Scientist: The target is a DUF1436 family protein from Pseudomonadota, possibly a single domain, paired with an 85-residue helical minibinder.

Target: MERCEQGAAVYLRRNGQLLVLAQSRASNGLLGGHGKFAKLQIDEADEALGVALRARLEDRKPGFHHPHMHREKEAFQAVMAEYRKDRGVESDKAFFKGTRIVSVSAYADRIEFRSADNTGPTAPWIEDPPPLQVAPDASDLELGSALRRALDVAKA

Starting binder: MSEKEFIEVLQDIVNDQEPVMFKHGYEIAQELYEKIKEVLENPDASSEEKRKVLKKDLKKLKKLLKSKKLVKKLDKAIEEFAKDN

In silico complex, binder last:
Amino acid sequence: MERCEQGAAVYLRRNGQLLVLAQSRASNGLLGGHGKFAKLQIDEADEALGVALRARLEDRKPGFHHPHMHREKEAFQAVMAEYRKDRGVESDKAFFKGTRIVSVSAYADRIEFRSADNTGPTAPWIEDPPPLQVAPDASDLELGSALRRALDVAKA
Amino acid sequence: MSEKEFIEVLQDIVNDQEPVMFKHGYEIAQELYEKIKEVLENPDASSEEKRKVLKKDLKKLKKLLKSKKLVKKLDKAIEEFAKDN
Repeated sequence: MERCEQGAAVYLRRNGQLLVLAQSRASNGLLGGHGKFAKLQIDEADEALGVALRARLEDRKPGFHHPHMHREKEAFQAVMAEYRKDRGVESDKAFFKGTRIVSVSAYADRIEFRSADNTGPTAPWIEDPPPLQVAPDASDLELGSALRRALDVAKA
Repeated sequence: MSEKEFIEVLQDIVNDQEPVMFKHGYEIAQELYEKIKEVLENPDASSEEKRKVLKKDLKKLKKLLKSKKLVKKLDKAIEEFAKDN
């Protein structure tokens, strides 16, 4: 199985706040965010980062309903409003400015960390160095260490 | 390439652009994906209607992609899907 069915989006803001959102395959077939953000500070211990990340990687909701942007417009707007409220920054532009982005993908044989280059108008995935990988049964300490290293690779 | 496999390639392409798209067009890319999926999965859609979607909406989606690797992946998938459909 080469497709990712569970992951997490990780955002490190300029002020040191770390946000982690679980991602699962939604009803529309896209890997989408759900639930509440885990909120930490970047200066917490690696193990604490790993605990928070693992909790999101284990928060699986396959097939969860993500409202259609047009056919379910009010429900879609409510989901987006709640997402923005939970993350604490209404403006998408303000939230992403200066923010380091890591995507975590759980596969059967590995957990993969992709770092974004968020220095311009887009945030392409950095390919060199290649994504970090750890074993699926990596300890919380190993997960947190890998996440911190991926955040260090990310640009903002 | 089967219709299911093609739709899965589209899902992966859109998801691989996700962080980039949140800044400028994630909702637009998601909307195009949903339109393409609905037409392809419609049992009443003719082969010509499906080909029109491939020409029109896949072209729009391709223009939103900022990665040449993802553009090449999409082009290859379109070609492989067309061989079987």

Where does the binder sit?

Colleague: Its first helix lies by the target's R3, L30 and R114, the following loop by F96 and W125, and its second helix by N28 and H68 through R71. All structures and binding outcomes here are computed, not measured.

Scientist: Taking the start as our template, would E8R+D16N+E18D likely compromise the binder's hold?

Colleague: Yes, severely, the model predicts. No reliable pose emerges. E8R puts a positive charge where the binder touched the target's R3, and D16N removes the charge paired with its R114. Either might hurt, while the binder's E18 had no lasting contact.

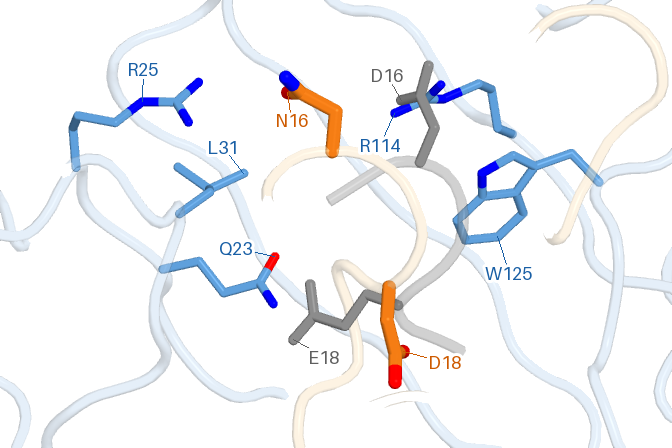
D16N and E18D near the target's R114, W125 and L31, with old side chains gray, new ones orange and target residues blue. The close-ups each come from a single predicted structure, whose polar contacts are dashed; only those that persist from model to model count as bonds in the text.

Scientist: Does the Q11L+V14A+F22Y+Q30R variant hold on more tightly?

Colleague: Seemingly not; its predicted grip loosens sharply. Leucine at binder position 11 cannot keep the hydrogen bond to the target's R3. The smaller alanine only grazes target L30, and the tyrosine only grazes F96, though the new arginine still meets L30. The losses may add up.

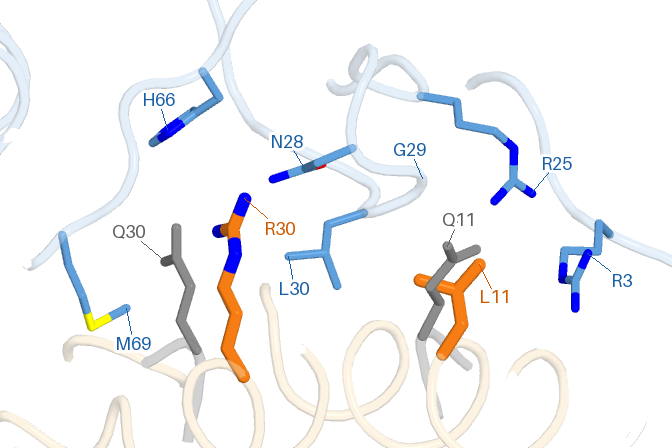
Q11L and Q30R near the target's R3, G29 and L30.

Scientist: After E8Y+D16K+E27I+Y33W, how well does it bind?

Colleague: Probably far less well, and the model cannot place it confidently. D16K sets a positive charge where the target's R114 had an acidic partner, and Y33W removes the hydroxyl that likely bonded to target N28. Contacts with its R3, M69 and F76 are also at stake, so blame is uncertain.

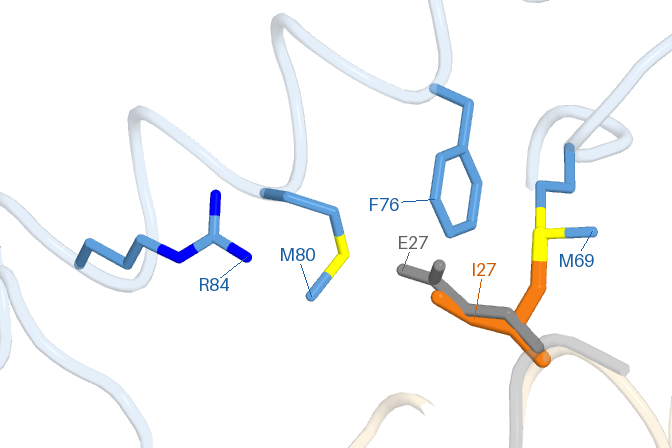
E27I beside the target's M69, F76, M80 and R84.

Scientist: Is the effect of D16W+P19D+Y33A+K69V on affinity positive, negative, or null?

Colleague: Strongly negative in the prediction, with no trustworthy pose. The binder gives up the charges paired with the target's R114 and E127, and the ring resting on its L30. P19D also brings an acid to hydrophobic target residues I101 and W125. Any of these could contribute.

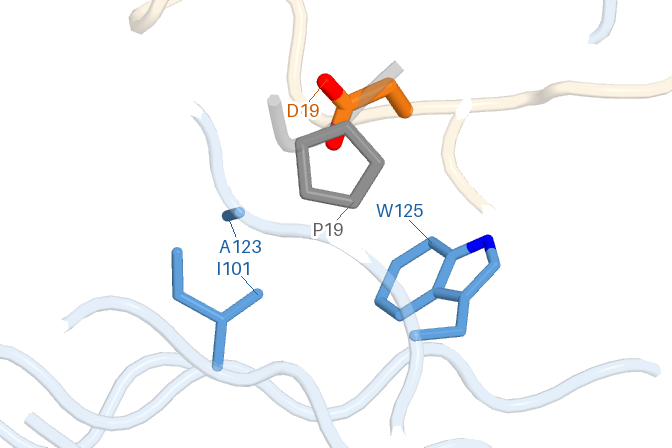
P19D beside the target's I101, A123 and W125.

Scientist: Could K37Y+E38D cost the binder some grip?

Colleague: No, the predicted grip tightens. On the second helix, tyrosine rests against the target's N28, which lysine only brushed. The shorter aspartate keeps the salt bridge to target R71 and adds a hydrogen bond to H68. Both plausibly help, although the binder's E34 trades its bond to N28 for one to the M69 backbone. This becomes the template.

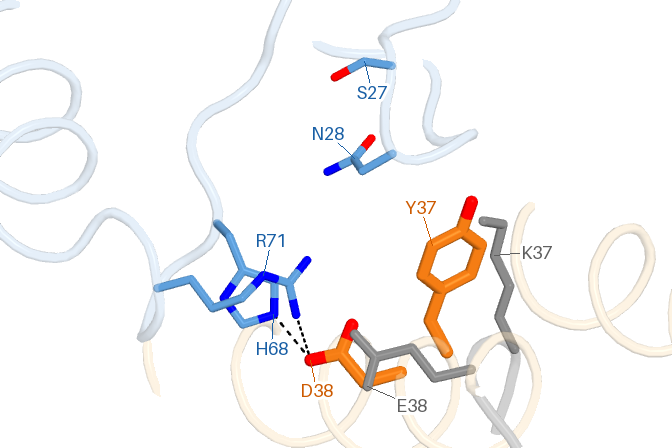
K37Y and E38D near the target's N28, H68 and R71.

Scientist: Would D16E+P19R+M21E likely weaken the hold?

Colleague: Unlikely; it would probably tighten. The binder's E16 preserves the salt bridge to the target's R114 and lies against W125. Arginine at loop position 19 gives up proline's contact with target I101, but keeps W125 and hydrogen-bonds to the A123 backbone. Its long, polar-tipped chain may suit that mixed surface. The binder's E21 makes no stable contact. All these replacements carry forward.

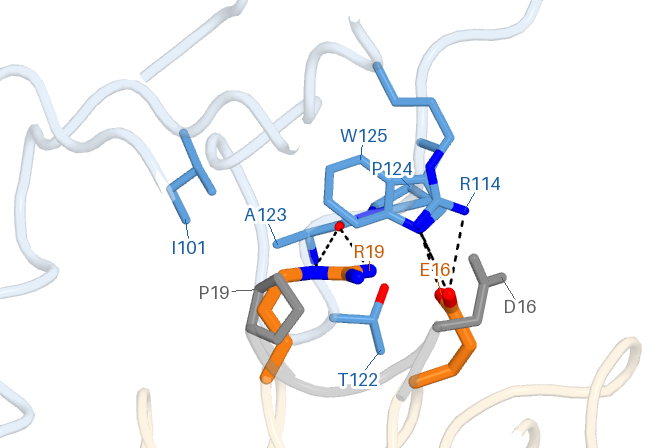
P19R and D16E near the target's R114, A123 and W125.

Scientist: Does the E18T+E27K+K66D variant hold on more tightly?

Colleague: Seemingly not; its modelled grip loosens. The binder's E27 had come to form a salt bridge with the target's R84, and lysine there faces a like charge, a plausible cause. The pose shifts, and the binder's T18 makes no lasting contact. Its D66 gains a hydrogen bond to target T122, apparently too little to compensate.

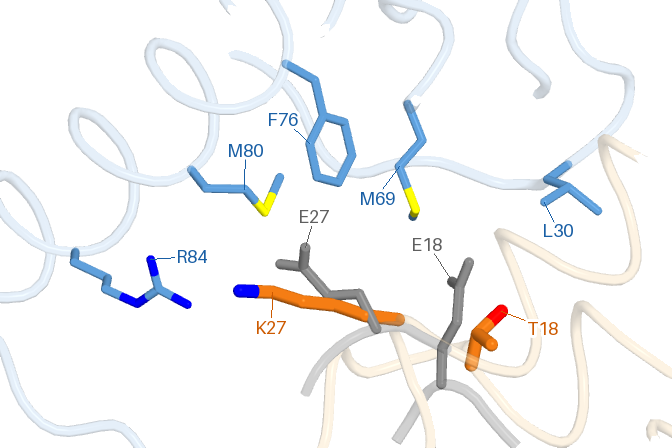
E27K and E18T with the target's L30, M69, F76 and R84.

Scientist: How well does it bind after V14I+F22Y?

Colleague: Probably much less well. Isoleucine still meets the target's L30, and tyrosine keeps F96 while adding Y83, so the local contacts don't explain it. The pose moves, however: the binder's R19 changes partners, V20 leaves target T122, and K69 loses its salt bridge to target E127.

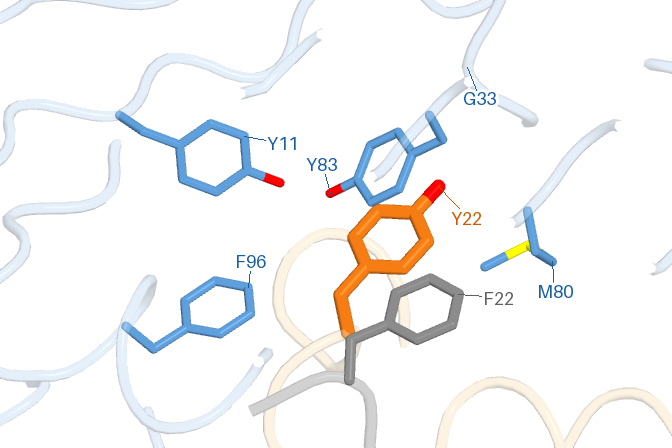
F22Y near the target's M80, Y83 and F96.

Scientist: Is the effect of E18F+G25P+E27L+Q30K positive, negative, or null?

Colleague: Positive, by prediction, and this becomes the template. The binder shifts, with its P25 against the target's T122. Its K30 keeps contact with target M69, adds F76 and hydrogen-bonds to the P67 backbone, using both its greasy stem and charged tip. Leucine at 27 retains M69 but loses the R84 salt bridge, and the binder's F18 has no steady partner. The gain belongs to the group.

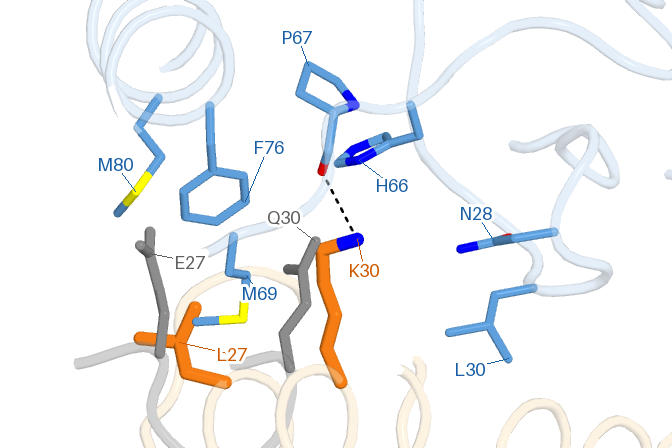
Q30K and E27L near the target's P67, M69 and F76.

Scientist: Could F22Y+K66N cost some grip?

Colleague: No, the predicted grip stays about as before. The binder's F22 now sits against the target's M80 and Y83; tyrosine keeps both and adds F76. Asparagine keeps target P124 but loses T122. Tyrosine thus seems tolerable in this setting, despite appearing in earlier weakened variants. The template stays.

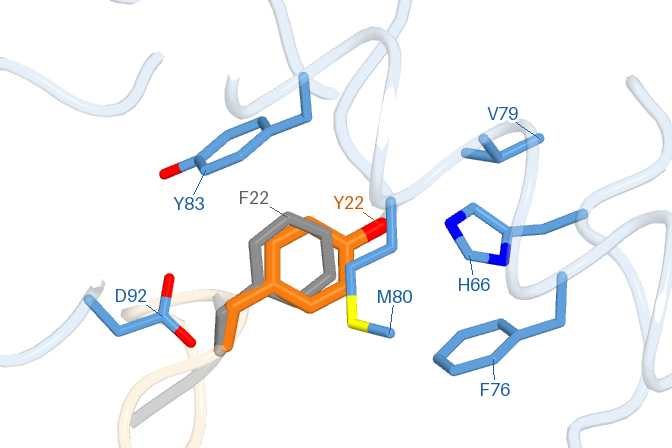
F22Y beside the target's F76, M80 and Y83.

Scientist: Would N15R+K23R+Y33K likely compromise the hold?

Colleague: Yes, likely by a wide margin, with no dependable pose. In the template, the binder's N15 hydrogen-bonds to the backbone of target G29 and L31, its K23 to N118, and its Y33 to the N28 backbone. Longer or differently shaped side chains may not fit those bonds, but their effects cannot be separated.

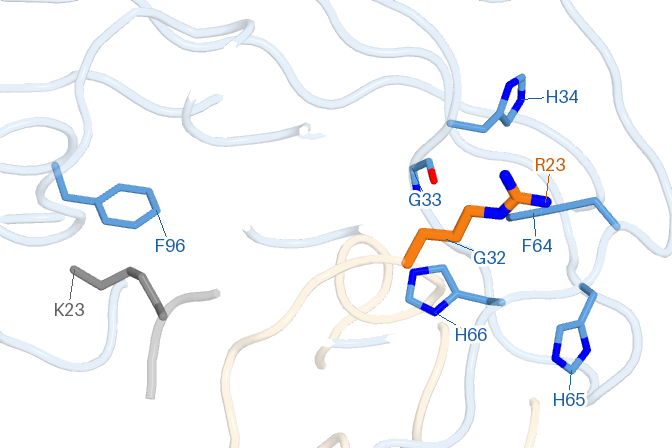
K23R, laid onto the template's pose, near the target's G32, H66 and F96.

Scientist: Does R19K+K23R+E31D+E34R hold on more tightly?

Colleague: Seemingly not; the predicted grip is far looser. In the template, the binder's R19 bonds to the target's Q23, V104 and S105 and lies against W125. Lysine finds other hydrogen bonds but loses S105 and W125. K23R drops target A123, and E31D keeps its bond to H70 with less packing. E34R loses the bond to the target's M69 backbone and brings positive charge near R71, which may add repulsion.

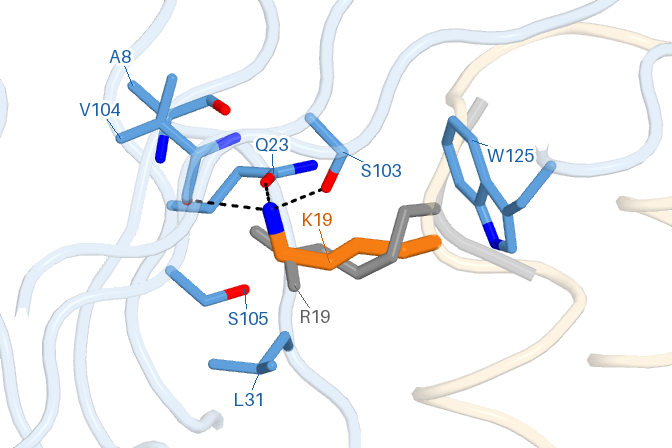
R19K among the target's A8, Q23, V104, S105 and W125.

Scientist: After D12T+R19H+K66H, how well does it bind?

Colleague: Probably far less well than before. Threonine loses the salt bridge to the target's R3, and the binder's E8 lets go of R3 too. Histidine at 19 still touches target L31 and W125 and bonds to S103, but misses V104 and S105, perhaps for lack of reach. Histidine at 66 keeps only target P124.

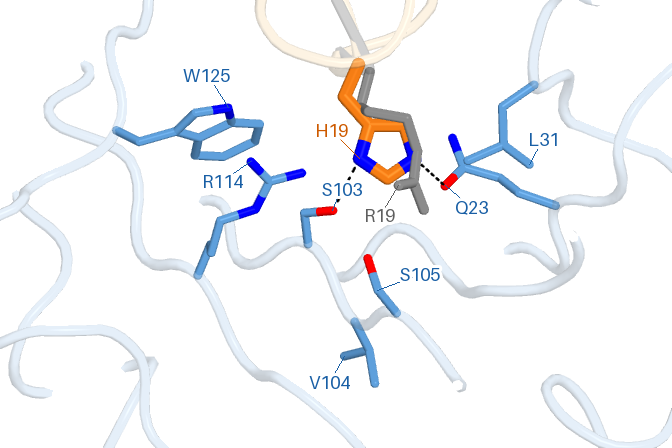
R19H near the target's Q23, L31, S103 and W125.

Scientist: What sign does the effect of E8Q+E16G+E34I+K73T take?

Colleague: Negative, and large in the prediction. Glutamine only skims the target's R3. Glycine keeps the backbone bond to target W125, but has no side chain for R114 and may destabilize the helix. Isoleucine retains target H68 while losing M69, and binder position 73 has no steady contact either way. These scattered losses may act together.

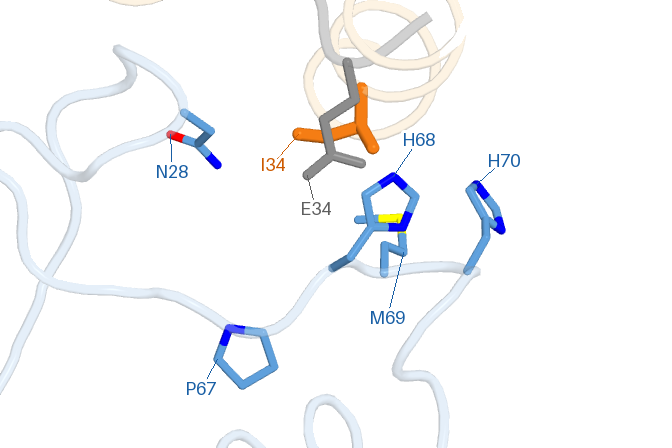
E34I near the target's H68, M69 and H70.

Scientist: Could E16M+L27V+Y37H cost the binder some grip?

Colleague: No, the computed grip stays much the same, so the template is kept. Methionine loses the salt bridge but still lies along the target's R114 and keeps the backbone bond to W125, suggesting that packing can suffice here. Valine still meets target M69, and histidine brushes N28 much as tyrosine does in this pose.

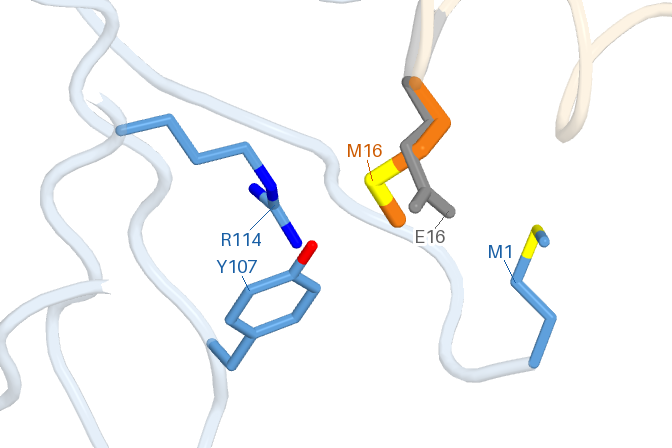
E16M near the target's M1, Y107 and R114.

Scientist: Which design comes out best overall?

Colleague: The template carrying K37Y+E38D, D16E+P19R+M21E and E18F+G25P+E27L+Q30K. It is predicted to bind far better than the start, with a confidently modelled interface.

Final binder: MSEKEFIEVLQDIVNEQFRVEFKHPYLIAKELYEKIYDVLENPDASSEEKRKVLKKDLKKLKKLLKSKKLVKKLDKAIEEFAKDN

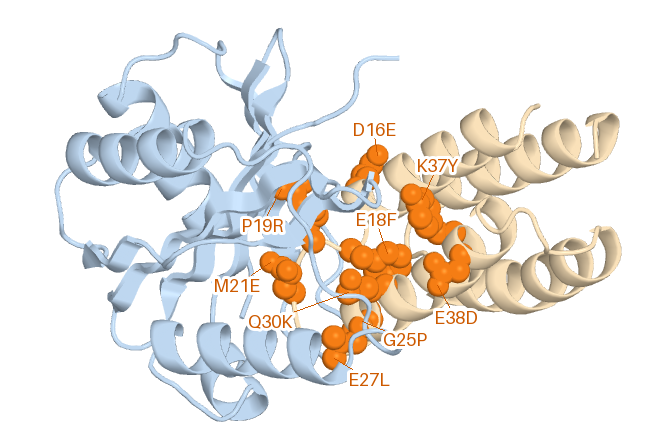
The final complex, with the target pale blue, the binder pale orange and side chains that differ from the start as orange spheres.

Scientist: So what does this target want from a binder?

Colleague: The predictions favor these features, though replacements always came in groups. On the first helix, they favor E8, Q11 and D12 around the target's R3, V14 against its L30, and N15 bonding to the nearby backbone. Binder position 16 suits a long side chain, glutamate or methionine, along target R114.

In the binder's loop, they favor arginine at 19 reaching the target's strands and W125, an aromatic ring at 22 against its M80 and Y83, and lysine at 23 by its F96 and N118.

On the second helix, they favor proline at 25 by target T122, a hydrophobic residue at 27 and lysine at 30 against its M69, and tyrosine at 33 by its N28. Acids at 31, 34 and 38 suit the target's stretch from H68 to R71.

They disfavor positive charges facing the target's arginines, shorter side chains in place of the binder's R19, and stripping several of these contacts at once.